A binder for this site on the HigA family addiction module antidote protein from Dyella has to cover nonpolar side chains while accommodating the charged ones beside them. Shielding the first kind from water is generally favorable, whereas shielding the second is costly unless a polar partner takes the water's place.

Target sequence: MDPSQPLRAPGDILLHAYLIPNALNPAQLARRTGIPSNQIKAFIADTHPITAKIAIRLSLAFDTTAFYWLALQARYDLERAKPVVRAYRPLVD

Starting minibinder, 90 residues: MSERELYLVMDREGRIGITPDREEARRSARRFVEEVLEEAERLGLRVRVERAPPDREGRPAYLVEILAPSGRVVVAFLIDEELLEIVRER

A model of the two together, with the target as the first chain:
């Protein structure tokens, strides 16, 4: 991670890079994807992670891979949980 | 210095972490494969399975791809023979 840049939650990226630019609200995305609107709001509020099932549905709606969403979630989760320091340090040094 | 194997895992809530515990990683991998294939089935998406190069220990590996209706690969991942049974049960 570049220490000069803040780590964005996947739901924040969903809102600002995908919903707002496409003039979509959570209810409209819910209708397009079958994801319950309250769950979409939970992603945006960062109270629920984007799961593998959701990543597939988002990839269909926004022409991304499911891996794109999973990688955003993984990066966010791993940074907040702090990786195992021992394994990380030997690989860097 | 020998390096330990580390595995990515996804818990039941969908959070992603790292573990050195092979059994935890196997359970997580099985759950991931099951969930992804179930969702592909619900959405009517095609699933393609191809033989991949063997792993570091020479064991068979398989590439699983889930395809959008357009033919675009939505997700791809590698599985072993044990996990292949989950794919074949479809």
């Amino acid at each position: 991670m570049d220490p000069s840049q803040p780590l964005r939650a996947p739901g924040d990226i969903l809102l600002h890079a995908y919903l707002i630019p496409n003039a979509l609200n959570p209810a409209q995305l819910a209708r397009r994807t079958g994801i319950p609107s309250n769950q979409i709001k939970a992603f945006i509020a960062d109270t629920h992670p984007i799961t593998a099932k959701i990543a597939i549905r988002l990839s269909l709606a926004f022409d991304t891979t499911a891996f794109y969403w999973l990688a955003l979630q993984a990066r966010y989760d791993l940074e907040r949980a702090k990786p195992v320091v021992r394994a990380y340090r030997p690989l860097v040094d | 210095m020998s390096e330990r194997e580390l595995y990515l895992v996804m818990d039941r809530e969908g959070r992603i972490g790292i573990t050195p515990d092979r059994e935890e990683a196997r359970r997580s991998a099985r759950r991931f494969v099951e969930e992804v294939l179930e969702e592909a089935e619900r959405l009517g998406l095609r699933v393609r399975v191809e033989r991949a190069p063997p792993d570091r220990e020479g064991r068979p590996a398989y590439l699983v791809e889930i395809l959008a209706p357009s033919g675009r690969v939505v997700v791809a991942f590698l599985i072993d023979e044990e996990l292949l049974e989950i794919v074949r049960e479809r």

All structures and binding effects described here are computed, and none is an experimental observation.

In the starting model, the binder's first helix lies against target Lys53, Ile56 and Arg57, its first two strands meet target Ala74, Asp77 and Leu78, and its fifth strand runs past target Ala66. Each design alters the baseline, the best binder so far, and is compared with it.

Leu43Trp, in the first helix, is predicted to weaken binding greatly. The original leucine rests against target Arg57, whose side chain offers a hydrocarbon stem below its charged tip. With tryptophan the complex cannot be modelled reliably, so crowding by the large indole is only an inference.

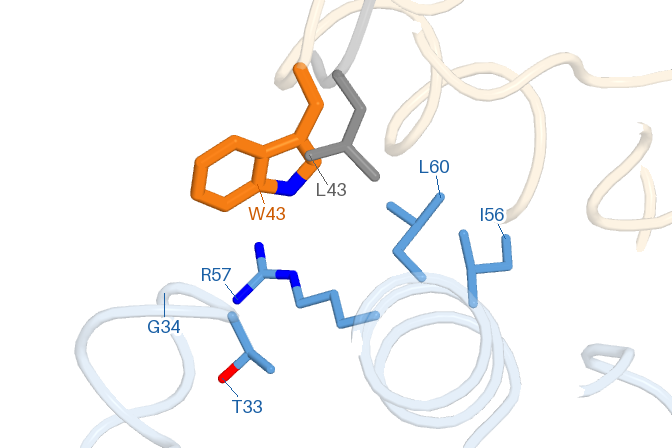
Leu43Trp with the old side chain in gray, the new one in orange, and target residues including Ile56, Arg57 and Leu60 in blue. Throughout, dashed lines are the polar contacts of just the one model drawn; the discussion ignores those that don't recur across predictions.

With Leu8Phe, in the first strand, computed binding goes down sharply. Binder Leu8 makes a nonpolar contact with target Leu78, and the variant has no dependable bound position. Phenylalanine is also hydrophobic, which suggests that size or shape is the difficulty.

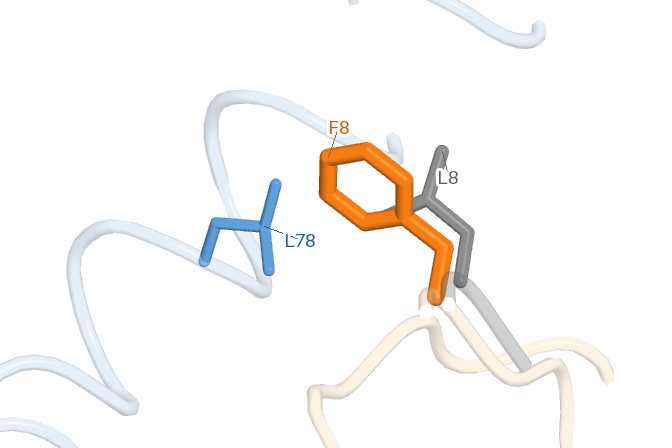
Leu8Phe beside target Leu78.

The second-strand substitution Arg15Phe is strongly disfavored by the calculation. Arginine lies against target Pro49 and Asp77 and forms a salt bridge with the latter. A phenyl ring could cover a proline but cannot pair with a carboxylate. That loss is a plausible cause, although the variant's placement is too uncertain to show its contacts.

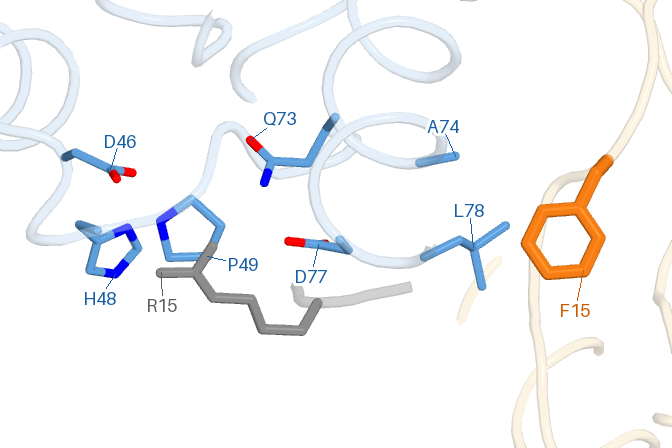
Arg15Phe superimposed on the earlier design's pose, near target Pro49, Asp77 and Leu78.

Val74Ile, in the fifth strand, leaves computed binding about the same. Valine touches target Ile56, whereas isoleucine touches target Ser59 and Leu60, and both keep a hydrogen bond between their backbone and that of target Ala66. The extra carbon appears to trade one contact surface for another. The baseline retains valine.

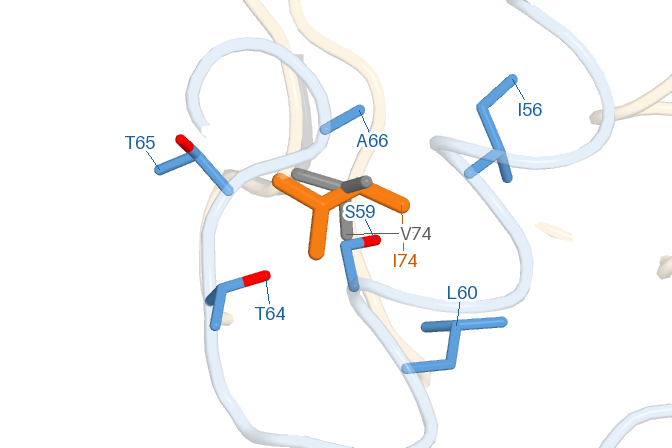
Val74Ile among target Ile56, Ser59, Leu60 and Ala66.

At the same position, Val74Phe is predicted to weaken binding severely. No trustworthy arrangement of the complex emerges. Valine and isoleucine are both beta-branched and well suited to a strand, and a bulkier ring may not fit while the backbone stays within hydrogen-bonding reach of target Ala66.

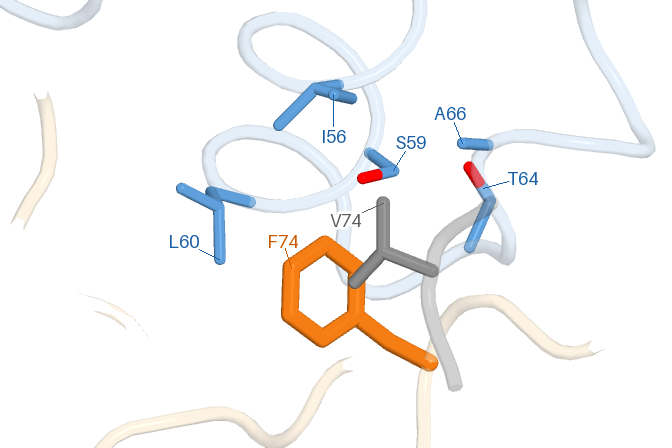
Val74Phe with target Ile56, Leu60, Thr64 and Ala66.

The calculation heavily disfavors Leu43Glu in the first helix. An acid might seem a natural partner for target Arg57, but the model gives no reliable complex in which to look for a salt bridge. Together with the tryptophan result, this suggests that leucine's contact depends on a nonpolar side chain of moderate size.

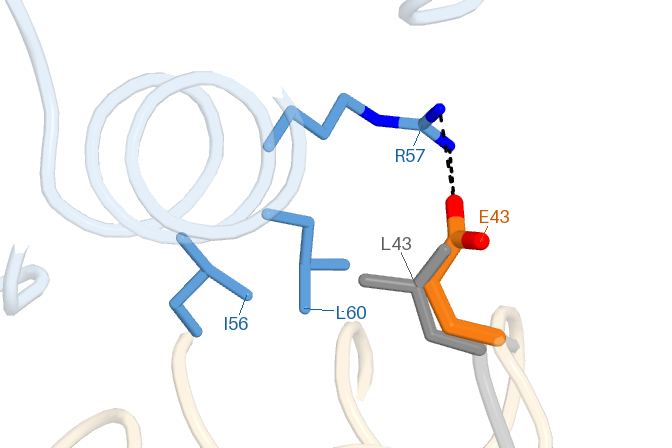
Leu43Glu next to target Ile56, Arg57 and Leu60.

When Arg15Gln in the second strand is combined with Ala68Asp in a loop, computed binding goes down steeply. Glutamine lacks the charge for the salt bridge to target Asp77, while aspartate adds a charge where alanine only grazes the nonpolar target Leu60. Either could be costly, but the bound geometry is unresolved and their effects cannot be separated.

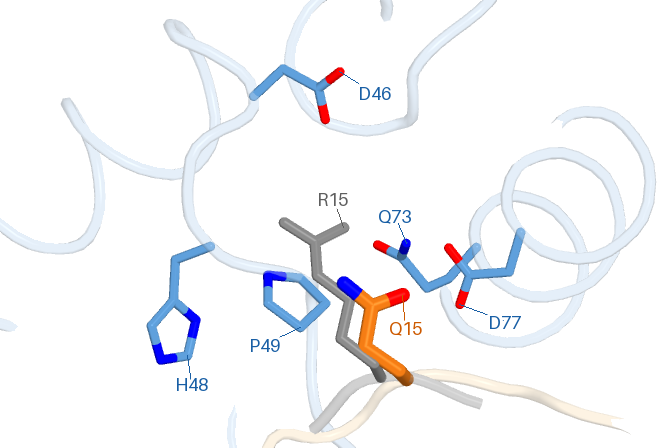
Arg15Gln with target His48, Pro49, Gln73 and Asp77.

Arg72Gly, in the loop before the fifth strand, is predicted to weaken binding by a wide margin. This arginine lies against target Asp63, forms a salt bridge with it, and hydrogen-bonds to the backbone of target Ser59 and Thr64. Glycine removes the side chain and makes a loop more flexible, either of which might explain why the model finds no convincing placement.

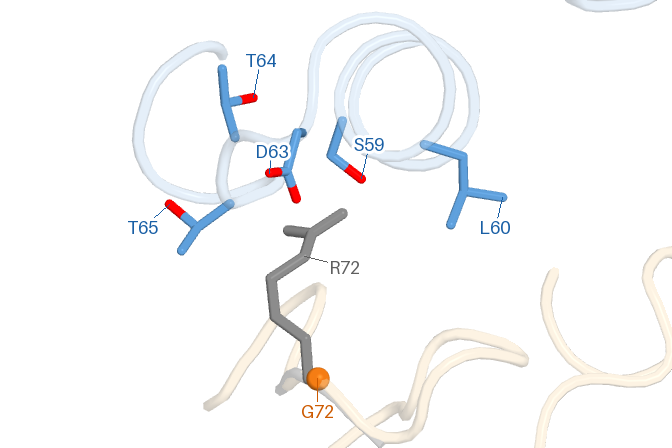
Arg72Gly alongside target Ser59, Asp63 and Thr64.

Ile16Asn, in the second strand, is favored by the calculation and becomes the baseline. Isoleucine touches target Ala74 and uses its backbone to hydrogen-bond with target Asp77. Asparagine keeps both interactions, settles against that aspartate and adds a hydrogen bond to it. The likely advantage is that an amide can donate to a neighboring carboxylate, which a hydrocarbon cannot do.

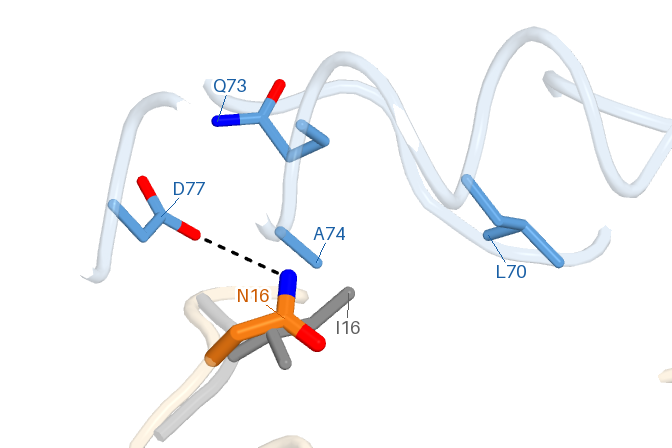
Ile16Asn with target Leu70, Gln73, Ala74 and Asp77.

On this baseline, Leu43Phe sends computed binding far down. The helix leucine again starts out against target Arg57, and the variant cannot be positioned with confidence. With both aromatic replacements and glutamate disfavored, the position seems to depend on leucine's shape as well as its hydrophobicity.

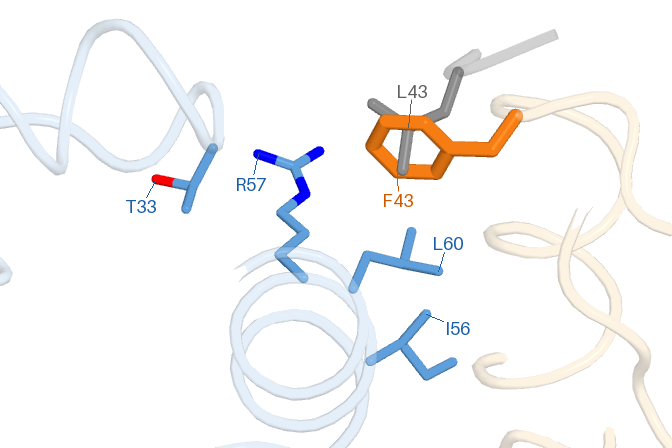
Leu43Phe near target Thr33, Ile56, Arg57 and Leu60.

Arg15Tyr is predicted to weaken binding greatly. In the baseline, this second-strand arginine still touches target Pro49 and pairs with target Asp77. Tyrosine's hydroxyl can donate a hydrogen bond, but it apparently does not replace a positive charge. The variant's own contacts remain uncertain.

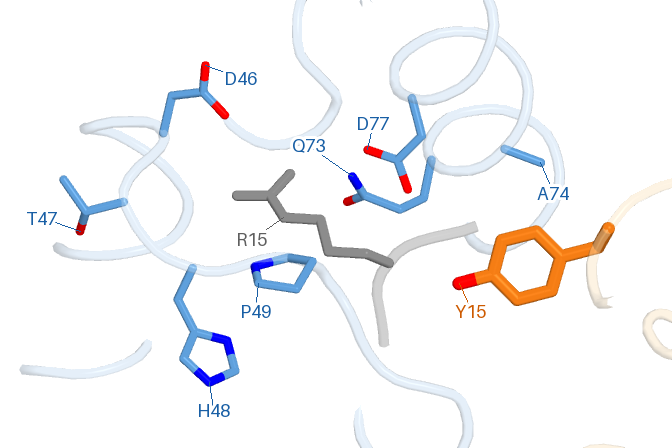
Arg15Tyr overlaid on the earlier design's pose, with target His48, Pro49 and Asp77.

With Val75Leu in the fifth strand, computed binding goes up, and the substitution is carried forward. Valine reaches only target Ala66, while the longer leucine also meets target Phe67. Binder Val74 loses its contact with target Ile56, but the added nonpolar contact with the aromatic residue seems to outweigh that loss.

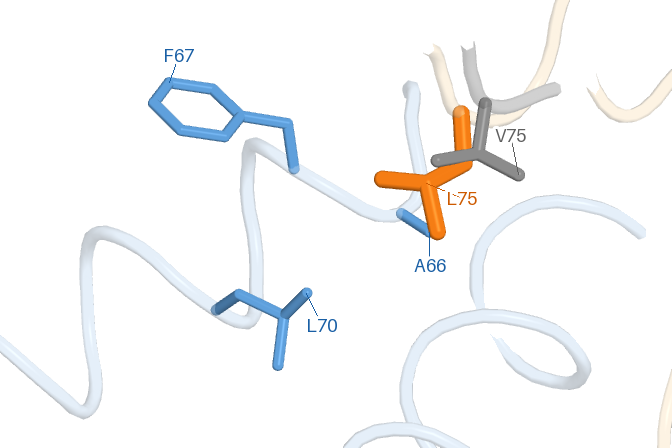
Val75Leu beside target Ala66, Phe67 and Leu70.

Arg15His is strongly disfavored by the calculation. Histidine preserves the second strand's contact with target Pro49 but loses the salt bridge to target Asp77, as expected of a shorter, mostly neutral side chain. This supports the inference that phenylalanine, tyrosine and perhaps glutamine also suffer from the missing charge pair.

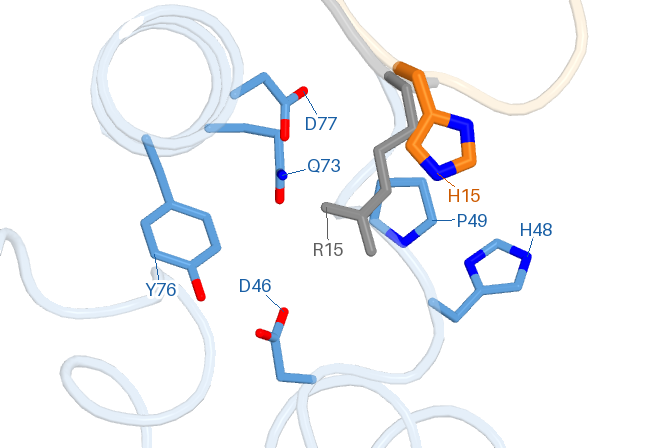
Arg15His with target Pro49, Tyr76 and Asp77.

Leu75Ala is predicted to weaken binding. The methyl group left on the fifth strand only brushes target Ala66 and no longer reaches target Phe67. Both alanine and valine thus trail leucine, consistent with a benefit from spanning the distance to that phenylalanine.

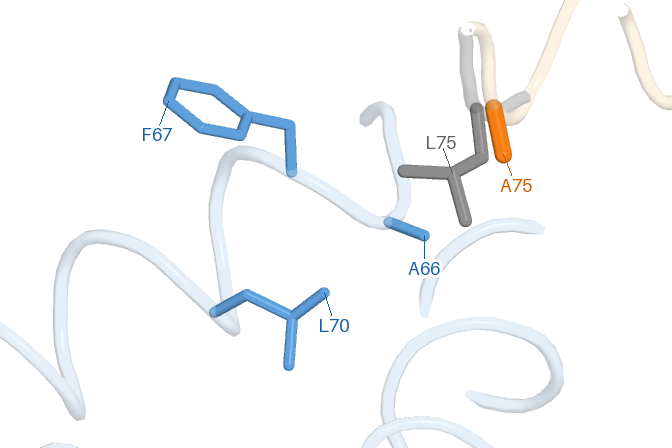
Leu75Ala near target Ala66, Phe67 and Leu70.

One residue along the strand, Ala76Ser makes no appreciable difference to computed binding. Neither side chain maintains contact with the target, so the new hydroxyl has no evident partner there. Elsewhere, binder Glu35 gains a contact with target Lys53, without a clear benefit. The baseline keeps alanine.

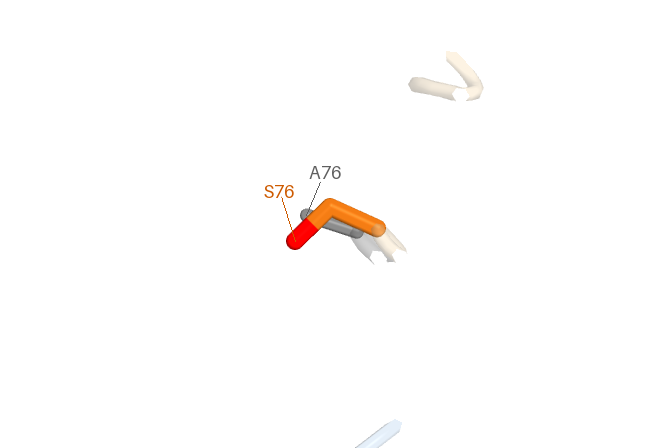
Ala76Ser, with no target residue close enough to be drawn.

Computed binding goes down sharply with Glu35Trp in the first helix. Glutamate makes only glancing contact with target Lys53, and tryptophan makes no persistent contact at all. So small a change in contacts does not explain the result, though lost longer-range attraction to the lysine may contribute.

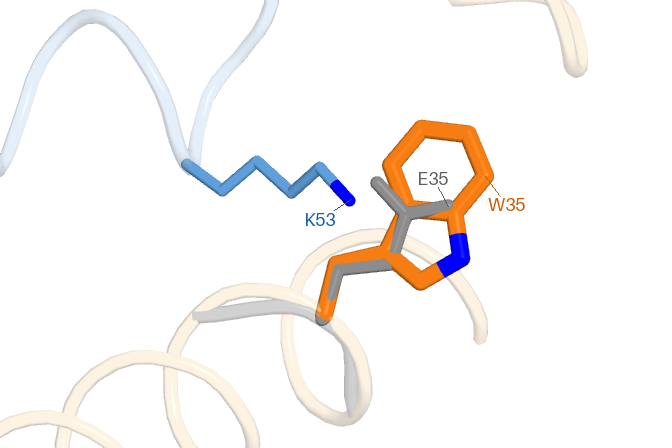
Glu35Trp beside target Lys53.

Glu39Tyr and Arg42Met, made together in the same helix, are heavily disfavored by the calculation. Tyrosine keeps glutamate's contacts with target Lys53 and Ile56, but replaces the salt bridge to target Arg57 with a hydrogen bond and close contact. Methionine removes a positive charge near target Lys53 and finds no lasting partner. Meanwhile, binder Val36, Leu43 and Leu45 lose their respective contacts with target Ile56, Arg57 and Leu60. The helix seems to sit less snugly, though neither substitution alone can be blamed.

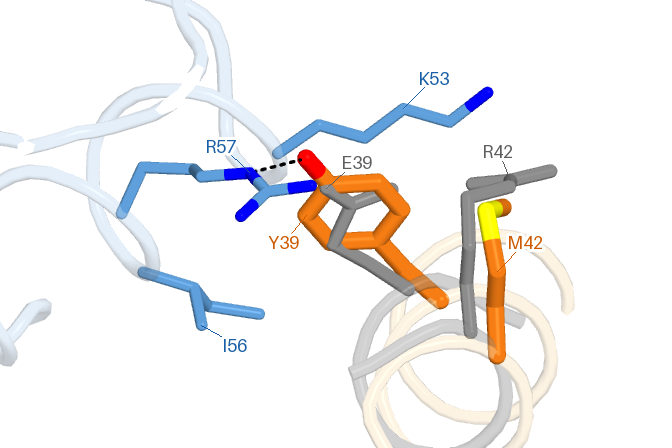
Glu39Tyr and Arg42Met with target Lys53, Ile56 and Arg57.

The pairing of Gly17Arg in the second strand with Arg42Glu in the first helix is predicted to strengthen binding, and both enter the baseline. Binder position 17 only skims target Leu78 as either glycine or arginine. At position 42, a like charge near target Lys53 gives way to a salt bridge with target Arg57. Binder Glu38 also gains a salt bridge to target Lys53, and binder Glu35 comes to rest against that lysine. Better charge matching is a plausible explanation, but this design does not isolate either substitution.

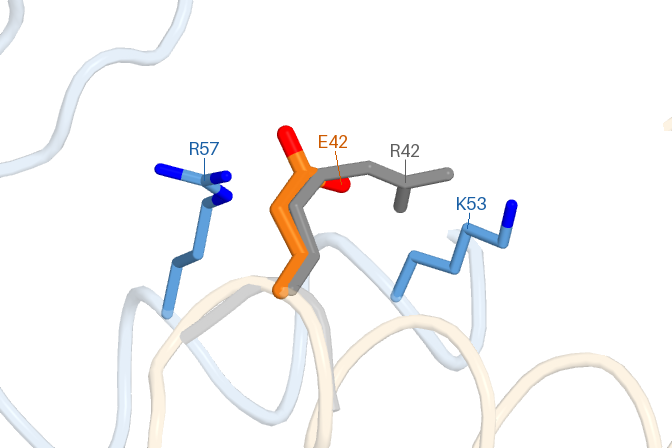
Arg42Glu with target Lys53 and Arg57.

The best design overall carries Ile16Asn, Gly17Arg, Arg42Glu and Val75Leu. The calculation strongly favors it over the start and models its interface with confidence.

Final sequence: MSERELYLVMDREGRNRITPDREEARRSARRFVEEVLEEAEELGLRVRVERAPPDREGRPAYLVEILAPSGRVVLAFLIDEELLEIVRER

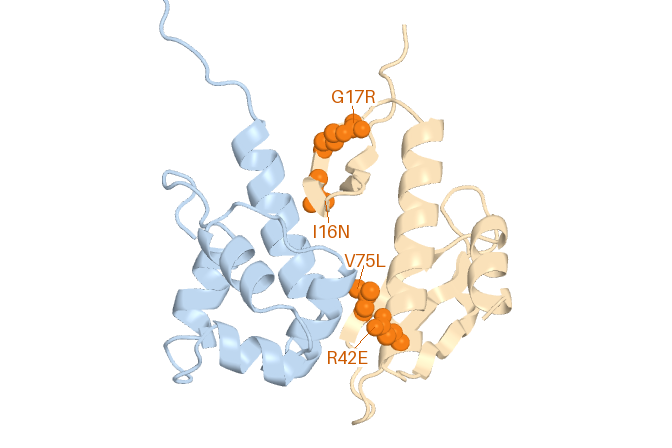
The whole final complex, with the target in pale blue, the binder in pale orange and the side chains that differ from the start as orange spheres.

For this target, the predictions favor a binder that gives each charged patch a complementary partner. Target Asp77 is best served by the positive charge of binder Arg15 and a hydrogen-bond donor at binder position 16, and target Asp63 and its neighboring backbone by binder Arg72. Opposite target Lys53 and Arg57, the favored helix face is acidic, with glutamates at 35, 38, 39 and 42, although the last is tested only together with binder Arg17.

Between these patches, the predictions favor aliphatic side chains of fitting size: binder Leu8 against target Leu78, binder Leu43 against target Arg57, and binder Leu75 reaching target Phe67. Valine or isoleucine suits binder position 74, whose backbone bonds to target Ala66. The binder changes they argue against are aromatic rings at 8, 15, 35, 43 and 74, an acid at 43, and cutting back the side chain at 72 or 75.